Fitting a nanobody to a DUF4224 domain-containing protein

How can a binder cover greasy side chains while satisfying the charges and exposed backbone beside them? That is the problem at this site on a DUF4224 domain-containing protein, where helices and loops bring leucine and tryptophan close to glutamate and lysine. All structures here are computed, and each outcome comes from comparing predicted interfaces, with nothing measured.

Target sequence: MSIVTNEQLVELTGGLTQGAAQKRWIKKALGIDAPRKVDGHPLLTWEQVNREPGTQQRRTAPKWKNAA

Starting nanobody: QVQLQESGGGLVQAGGSLRLSCAASGRTSSIKEVGWFRQAPGKEREFVATIRLKSGITYYTDSVKGRFTISRDNAKNTVYLQMNSLKPDDTAVYYCAAVLVPLRQVRDDELYVYWGQGTQVTVSS

Modelled complex:
């Protein structure tokens, strides 16, 4: 199992360099709440990157009346 | 490290067809999804279609379902958007975009990392 390096995290996220920003991007993109390494950057494996998640985009906007 | 180039845009009459191409170069083996977005003058950019390159799973915005087909040719590192039954409302600059992870939220253009420069599609009535 191989770990995504900090340099690779910058590439995957389209240039984000801060660990908190990378973590937010990963959660939005992959649905993964990645734990932080000692240096504060997200711990992400290539197995996680290569796994296709289920998509949430079957509808334009799932709404329910009481959520508005 | 990835470059995208759209082609195939042009002027077409309503009811007509066009096929857009998105040719990728550079580190193309890292690309996991390619999507098409479009932007009409004075409007925000909107999602059109996406394809997951590994599985071939596709998703379309409702207004193009049944008329547009996204496909891939992995040997040529190219993704296509076949656009049939074109309407004046389809007039826009079409952009292809790529991402290096498979997305849970495929319609969110903010998550796409690489972008082409766009190709104009104009549908006359």
């Amino acid at each position: 199992m191989s770990i995504v390096t900090n340099e690779q995290l910058v590439e995957l996220t389209g240039g984000l360099t801060q660990g908190a920003a990378q973590k937010r991007w990963i959660k939005k993109a992959l649905g993964i709440d990645a734990p932080r390494k000692v240096d504060g950057h997200p711990l992400l494996t290539w197995e996680q990157v290569n796994r296709e998640p289920g998509t949430q985009q079957r509808r334009t906007a799932p709404k329910w009346k009481n959520a508005a | 490290q990835v470059q995208l180039q759209e082609s195939g845009g042009g002027l077409v009459q309503a009811g007509g067809s066009l096929r857009l191409s998105c040719a990728a170069s550079g580190r193309t083996s890292s690309i996991k999804e390619v999507g098409w977005f479009r932007q009409a003058p004075g409007k925000e950019r909107e999602f059109v279609a996406t394809i997951r390159l590994k599985s071939g799973i596709t998703y379309y915005t409702d207004s193009v379902k049944g008329r547009f087909t996204i496909s891939r040719d992995n040997a040529k590192n190219t993704v296509y958007l076949q656009m049939n039954s074109l309407k004046p409302d389809d007039t826009a600059v079409y952009y292809c975009a790529a991402v290096l992870v498979p997305l849970r939220q495929v319609r969110d253009d903010e998550l796409y990392v690489y972008w082409g420069q766009g190709t104009q599609v104009t549908v006359s009535s």

Numbering runs sequentially along each chain, with no antibody scheme, and all mutations are in the binder. At the start, its CDR3 loop covers target Leu12, Trp25, Ala29, Leu30 and Val49 and pairs with target Lys28. CDR1 reaches target Glu11, and CDR2 meets target Glu52 and Pro53. Each variant is compared with the template, the best design so far, and its mutations carry forward only if it improves on that template.

1. Q: What do R52K in CDR2 and L100D in CDR3 do? A: Predicted affinity falls sharply. Binder Arg52 lies against target Glu52 and hydrogen-bonds to the target's Pro53 backbone, while binder Leu100 rests on target Glu11 and Leu12. The variant cannot be placed reliably, so its contacts are unknown. Aspartate beside a glutamate could be repelled, and lysine has fewer hydrogen-bond donors than arginine, so either change may contribute.

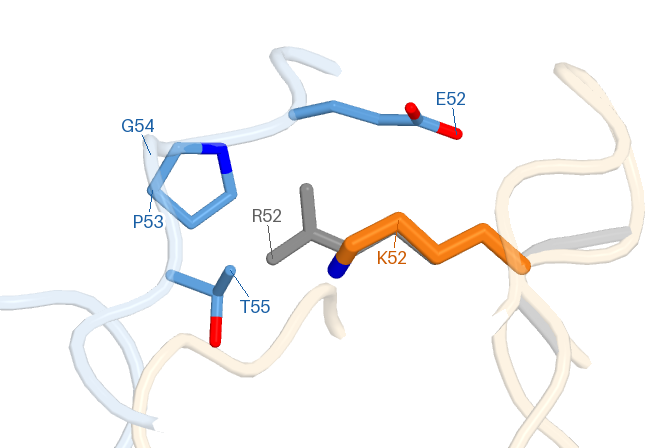
R52K near target Glu52 and Pro53, overlaid on the template's pose, with the old side chain gray, the new one orange and target residues blue. Only one of the repeated predictions is pictured each time, with dashes for its possible hydrogen bonds; the text follows the consensus of the predictions, so the two can differ.

2. Q: How does the template respond to V101I, L111G and Y114F in CDR3? A: The modelled interaction gets much weaker. Binder Val101 sits among target Leu12, Trp25, Leu30 and Val49, and binder Leu111 covers target Trp25, Lys28 and Ala29. Binder Tyr114 only grazes target Glu11. No dependable pose emerges. Glycine removes a hydrophobic side chain altogether, and isoleucine may crowd the space that valine fills.

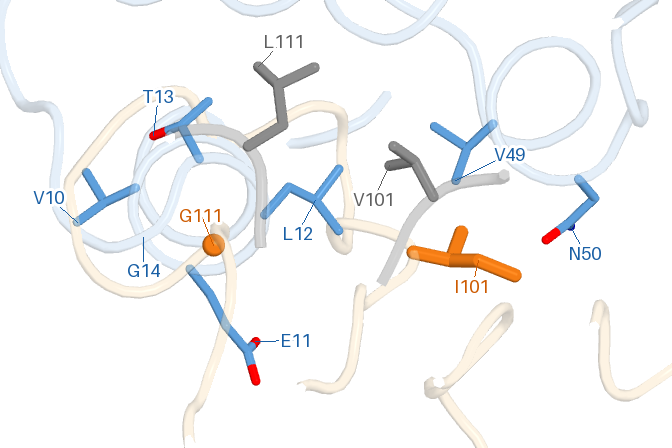
V101I and L111G overlaid on the template's pose, with target Glu11, Leu12 and Val49.

3. Q: What follows from R52Y and I57R in CDR2 with V106I in CDR3? A: Predicted affinity rises, and this variant becomes the template. Binder Tyr52 lies against target Glu52 and Pro53. Binder Arg57, replacing an isoleucine at the fringe, now supplies the hydrogen bond to the target's Pro53 backbone. Binder Ile106 reaches target Lys28, where valine had no lasting contact. As the pose shifts, binder Arg104 bonds to the target's Arg51 backbone and binder Pro102 leaves target Pro53. A ring for covering the loop plus a long donor for its backbone seems a useful pairing, though no mutation is isolated.

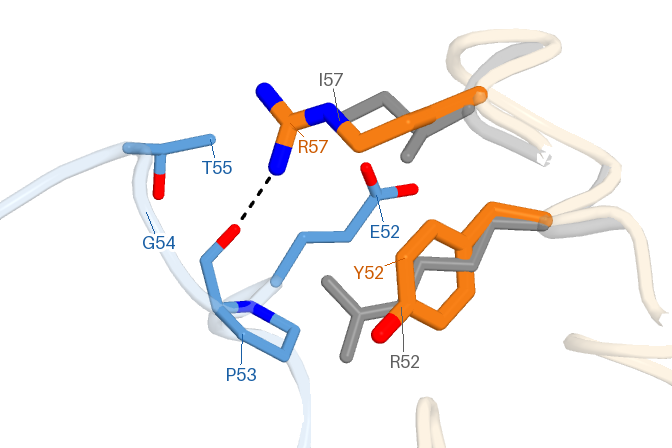
R52Y and I57R near target Glu52 and Pro53, with the old binder overlaid on the new pose.

4. Q: What happens with Y52F in CDR2 plus V101N and L103F in CDR3? A: Computed binding drops steeply. The binder loses the Tyr52 hydroxyl near target Glu52 and swaps Leu103, against target Ala29, for a bulkier ring. Asparagine also replaces binder Val101 in the target's hydrophobic cluster, where an amide would probably find few partners. Without a trustworthy pose, this remains an inference.

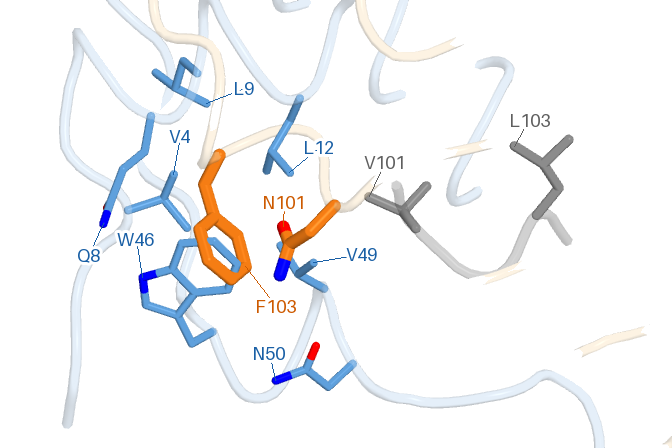
L103F and V101N overlaid on the template's pose, with target Leu12, Trp46 and Val49.

5. Q: Do R104Q, Q105P and L111I in CDR3 change the prediction? A: The modelled interaction becomes far weaker. Binder Gln104 keeps the backbone pairing with target Ala29 and bonds to the target's Lys28 backbone, but gives up arginine's contacts with target Arg51 and Pro53. Binder Pro105 loses a faint touch on target Trp64. Binder Ile111 keeps leucine's partners and adds a backbone hydrogen bond to target Trp25. These exchanges hardly explain so large a loss, though proline may strain the loop.

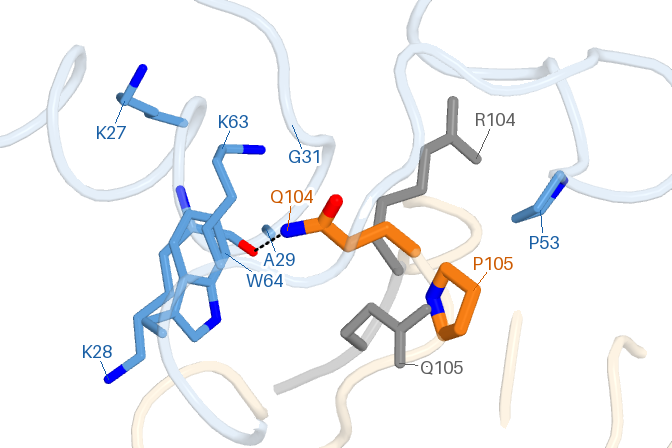
R104Q and Q105P with target Lys28, Ala29, Pro53 and Trp64.

6. Q: What comes of S55L in CDR2 together with V101N in CDR3? A: Predicted affinity falls a long way. Leucine cannot reproduce the hydrogen bond from binder Ser55 to target Glu52, and asparagine again replaces binder Val101 beside target Leu12 and Trp25. The complex is too uncertain to inspect, but each change appears to put the opposite polarity where a well-matched residue sits.

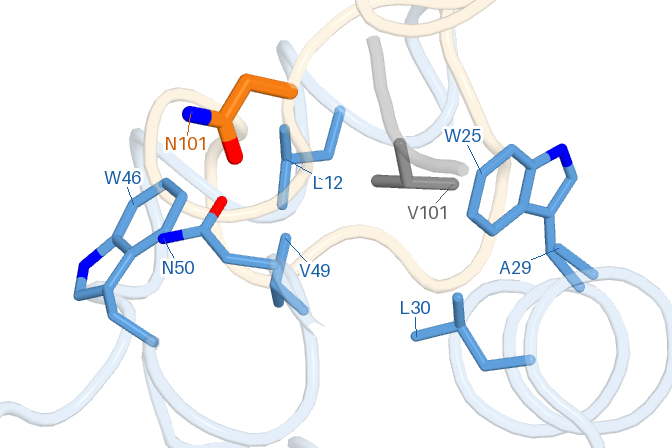
V101N overlaid on the template's pose, among target Leu12, Trp25, Leu30 and Val49.

7. Q: How do P102N, Q105N and R107D in CDR3 fare? A: Computed binding goes up, making this the new template. Binder Pro102 simply rests on target Asn50 and Glu52, whereas Asn102 hydrogen-bonds to the target backbone at Asn50 and Arg51. Binder Asn105 bonds to the target's Lys28 backbone, and binder position 107 makes no lasting contact before or after. The pose shifts, letting binder Lys32 bond to target Asn50, while binder Arg104 leaves target Arg51 and Pro53 and binder Ile106 leaves target Lys28. Short amides plausibly suit this exposed backbone, but the gain belongs to the whole set.

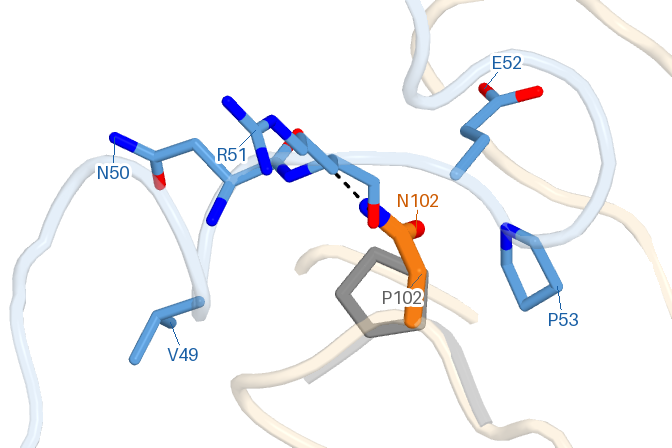
P102N beside target Asn50, Arg51 and Glu52.

8. Q: What is the effect of N102Y, N105E and L111D in CDR3? A: The modelled interaction weakens greatly, and no reliable arrangement is found. The binder's amides at 102 and 105, which bond to target backbone, are both gone. Aspartate at binder position 111 might seem a partner for target Lys28, but it probably makes a poor cover for target Trp25 and Ala29.

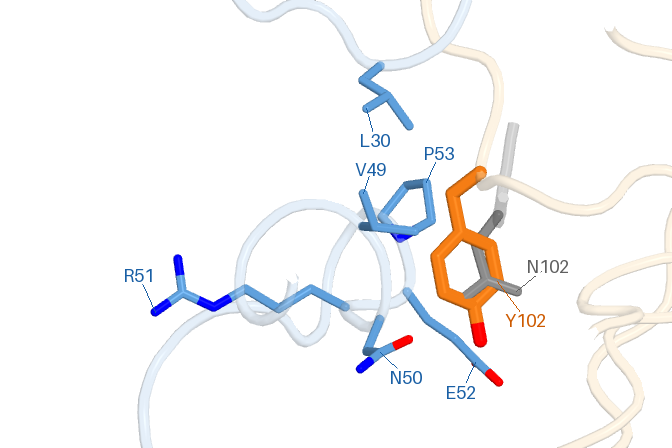
N102Y overlaid on the template's pose, near target Asn50, Arg51 and Glu52.

9. Q: Where do L100K, L111K and Y114D in CDR3 lead? A: Computed binding goes far down. Charges replace binder Leu100, on target Glu11 and Leu12, and binder Leu111, on target Trp25, Lys28 and Ala29. Binder Asp114 adds an acid where tyrosine skims target Glu11. The pose is unresolved, but burying charge on this largely nonpolar face is a likely cost.

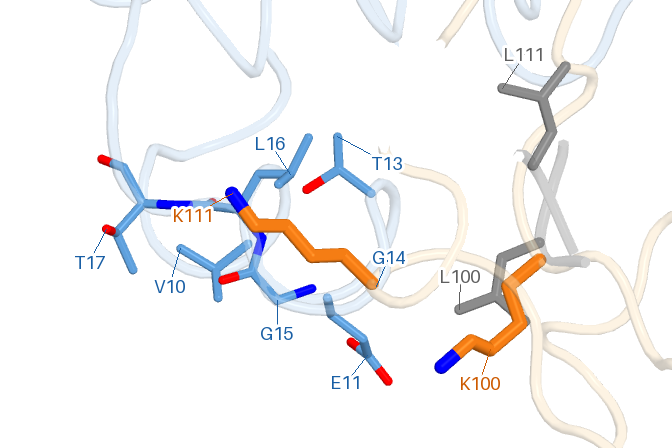
L111K and L100K overlaid on the template's pose, with target Glu11, Thr13 and Gly14.

10. Q: What results from E33Q in CDR1 and R104V in CDR3? A: The modelled interaction gets stronger, and both mutations enter the template. Binder Val104 keeps arginine's backbone pairing with target Ala29 and its contact with target Leu30, and adds target Pro53. A compact hydrophobe seems suited to lying between leucine and proline. Binder residue 33 has no persistent target contact in either form, though removing its charge could help indirectly.

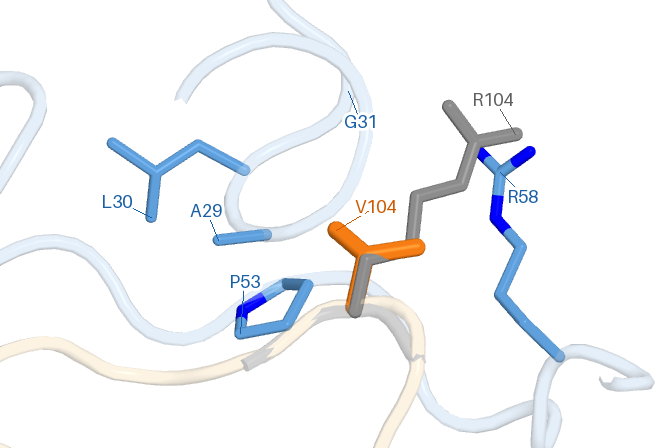
R104V near target Ala29, Leu30 and Pro53, with the old binder overlaid on the new pose.

11. Q: What do Y59S in CDR2 and V101M and V113Y in CDR3 bring? A: Predicted affinity falls heavily. Binder Ser59 loses tyrosine's contact with target Gln57, and binder Met101 keeps target Leu12, Trp25 and Leu30 but misses target Val49. Binder Tyr113 spreads beyond target Gly14 to Leu12, Thr13 and Trp25, bonding to the Leu12 backbone, while binder Val99 comes off target Trp25. The larger side chains may disturb the central fit more than their added contacts repay.

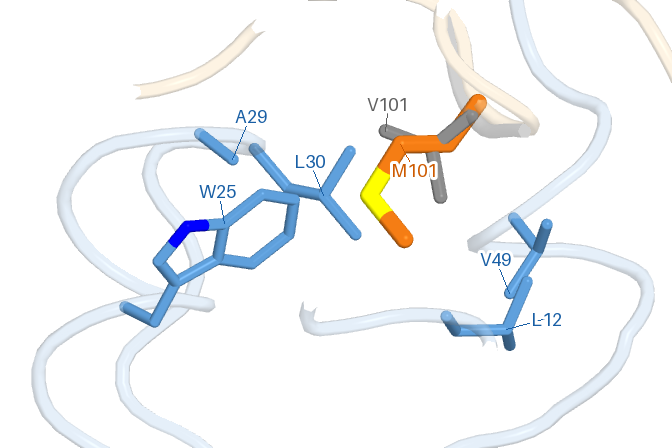
V101M among target Leu12, Trp25, Leu30 and Val49.

12. Q: How does the design take L100Q, L103A and D107E in CDR3? A: Computed binding goes down. Binder Gln100 still lies on target Glu11 and Leu12, but binder Ala103 only brushes target Ala29, which leucine covers. Binder Glu107 loses a marginal contact with target Arg58, and the pose shifts. Reduced hydrophobic burial is a reasonable explanation.

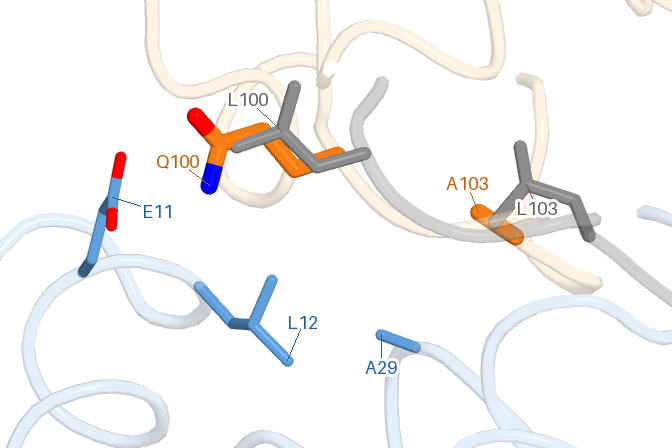
L100Q and L103A with target Glu11, Leu12 and Ala29.

13. Q: What happens when R27Y in CDR1 joins Y52L and S55R in CDR2? A: The modelled interaction gets weaker. Binder Tyr27 cannot keep arginine's salt bridge to target Glu11, and binder Leu52 scarcely reaches target Glu52 and Pro53. Binder Arg55 touches target Glu52 without serine's hydrogen bonds. The template's salt bridge from binder Arg57 to target Glu52 also goes, and binder Asn102 trades its backbone bonds for contact with target Pro53. Complementary charge alone apparently cannot replace well-placed polar groups.

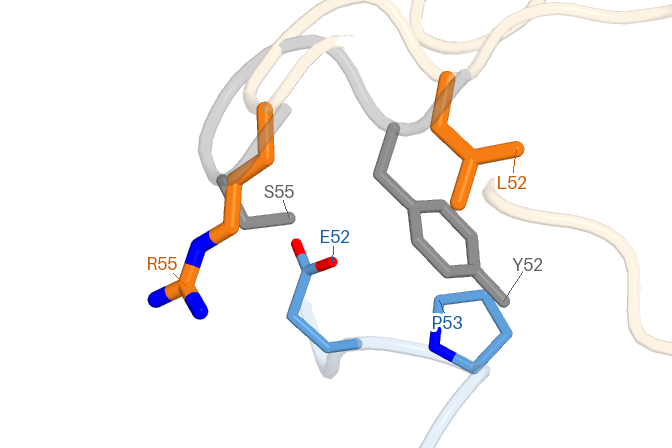
Y52L and S55R beside target Glu52 and Pro53.

14. Q: What about Y59N in CDR2 with N102L in CDR3? A: Predicted affinity holds about level, so the template stays. Binder Asn59 loses target Gln57. Binder Leu102 lies along target Asn50, Arg51 and Glu52 without asparagine's hydrogen bonds, and binder Lys32 sits less closely against target Asn50. Nonpolar contact may compensate, which suggests that neither the binder's Tyr59 ring nor its Asn102 amide is indispensable.

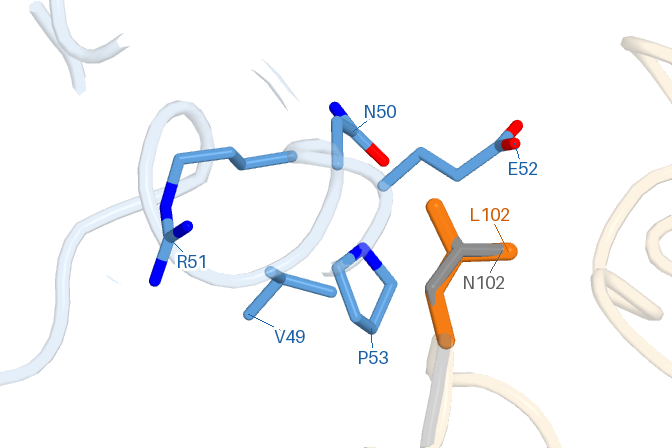
N102L beside target Asn50, Arg51 and Glu52.

15. Q: How do S55E in CDR2 and N105Y in CDR3 affect the complex? A: Predicted affinity falls. Binder Glu55 loses serine's bonds to target Glu52, and binder Tyr52 and Arg57 lose their hold on it too, consistent with repulsion between the acids. Binder Tyr105 leans on target Lys28 and Arg58 but drops the bond to the Lys28 backbone. Binder Val101 leaves target Leu12, although binder Asn102 and Val104 gain contact with target Pro53 and Ala29, respectively.

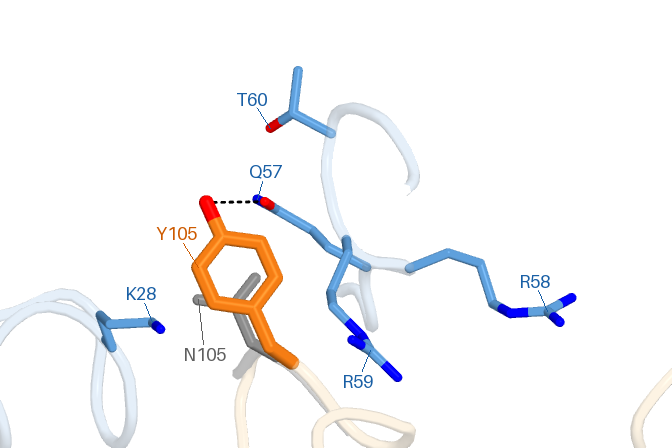
N105Y with target Lys28, Gln57 and Arg58.

16. Q: What is the outcome of L100I, E110R and L111Y in CDR3? A: Computed binding declines. Binder Ile100 and Tyr111 keep the partners of the leucines they replace, though binder Val99 slips off target Trp25. Binder Arg110 forfeits glutamate's salt bridge to target Lys28 and merely grazes target Trp64. The charge reversal is a plausible cause, but altered packing may share the responsibility.

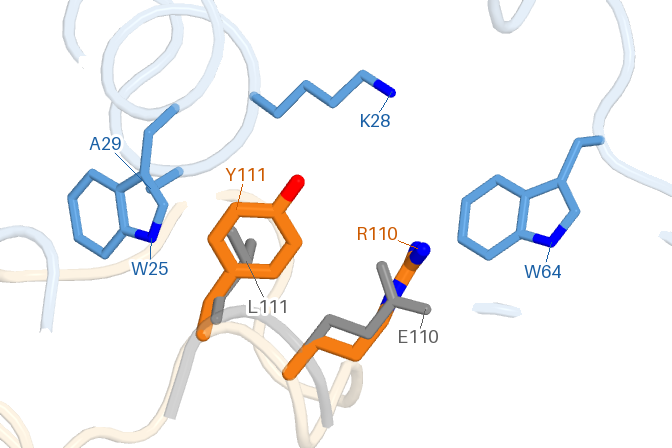
L111Y and E110R with target Trp25, Lys28, Ala29 and Trp64.

17. Q: What do N102I, I106H and D107S in CDR3 produce? A: The modelled interaction gets much weaker. Binder Ile102 lies along target Asn50 to Pro53 without the backbone bonds, and binder Lys32 loses target Asn50 entirely. Binder His106 gives up isoleucine's contact with target Gln57, and binder Ser107 a faint one with target Arg58. Since the variant with leucine at 102 holds level, the missing amide alone is an unlikely explanation. Isoleucine's branching or the other mutations may matter more.

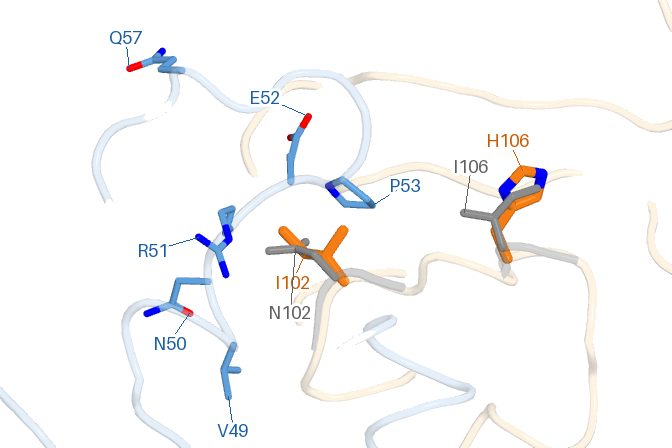
N102I and I106H with target Asn50, Arg51, Glu52 and Gln57.

18. Q: How do V104R and V113T in CDR3 compare with the template? A: Predicted affinity goes down. Binder Arg104 keeps valine's partners and adds a backbone bond to target Gln56, while binder Thr113 still rests on target Gly14. The visible losses lie elsewhere, as binder Lys32 leaves target Asn50 and binder Arg57 loses its salt bridge to target Glu52. The result agrees with variant 10 in favoring valine at 104, though both comparisons include another mutation.

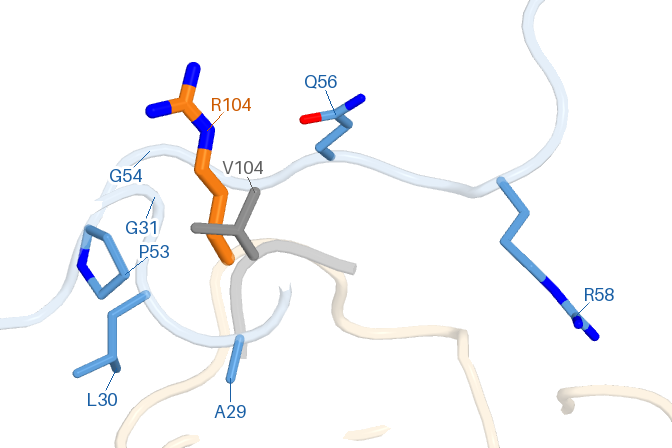
V104R with target Ala29, Leu30, Pro53 and Gln56.

19. Q: What follows from Y52L in CDR2 with N105D and Y114I in CDR3? A: Computed binding falls sharply. Binder Leu52 loses target Glu52 and Pro53, and binder Asp105 loses target Lys28 and Arg58, perhaps because a carboxylate cannot donate a hydrogen bond to backbone. Binder Ile114 skims target Asn66 instead of Glu11. The pose shifts, breaking the salt bridges from binder Arg27 and Arg57 and pulling binder Val101 off target Leu12.

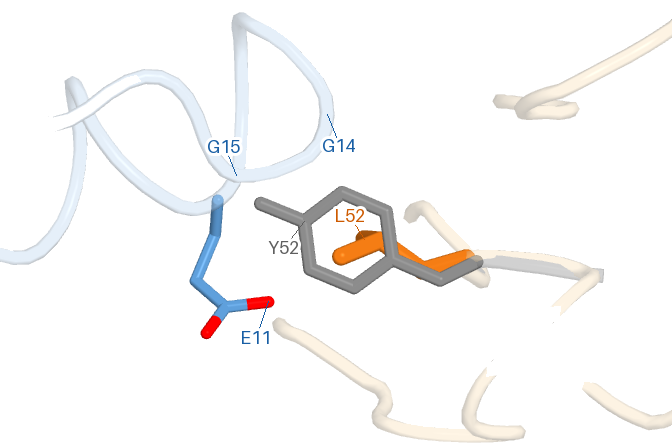
Y52L with target Glu11, Gly14 and Gly15, the old binder overlaid on the new pose.

The best design overall is variant 10, which carries E33Q, R52Y, I57R, P102N, R104V, Q105N, V106I and R107D. Its interface is confidently modelled, and its predicted affinity is far above that of the starting nanobody.

Final sequence: QVQLQESGGGLVQAGGSLRLSCAASGRTSSIKQVGWFRQAPGKEREFVATIYLKSGRTYYTDSVKGRFTISRDNAKNTVYLQMNSLKPDDTAVYYCAAVLVNLVNIDDDELYVYWGQGTQVTVSS

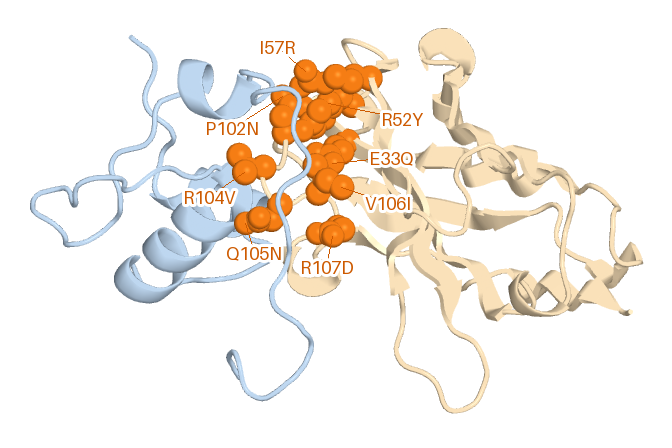
The whole final complex, with the target pale blue, the binder pale orange and side chains that differ from the start as orange spheres.

What does this target want from a binder? Mutations come in groups, so each preference is an inference, but the predictions favor a closely fitted aliphatic centre. Binder Val101 sits among target Leu12, Trp25, Leu30 and Val49, supported by binder Val99, Leu100, Leu103 and Leu111. Binder Val104 lies between target Leu30 and Pro53 and pairs its backbone with target Ala29.

Around that centre, the predictions favor binder Arg27 opposite target Glu11, and binder Asp108 and Glu110 opposite target Lys28. Target Glu52 and Pro53 are best met by the binder's Tyr52 ring, small Ser55 hydroxyl and long, positive Arg57. Binder Asn105 suits the target's Lys28 backbone, binder Lys32 bonds to target Asn50, and binder position 102 accepts asparagine or, apparently, leucine.

The predictions weigh against larger or polar replacements for binder Val101, charges at 100 or 111, loss of the Tyr52 ring, bulk or acid at 55, and reversal of the charge at 110. They also disfavor gaining local contacts at the expense of the fit elsewhere.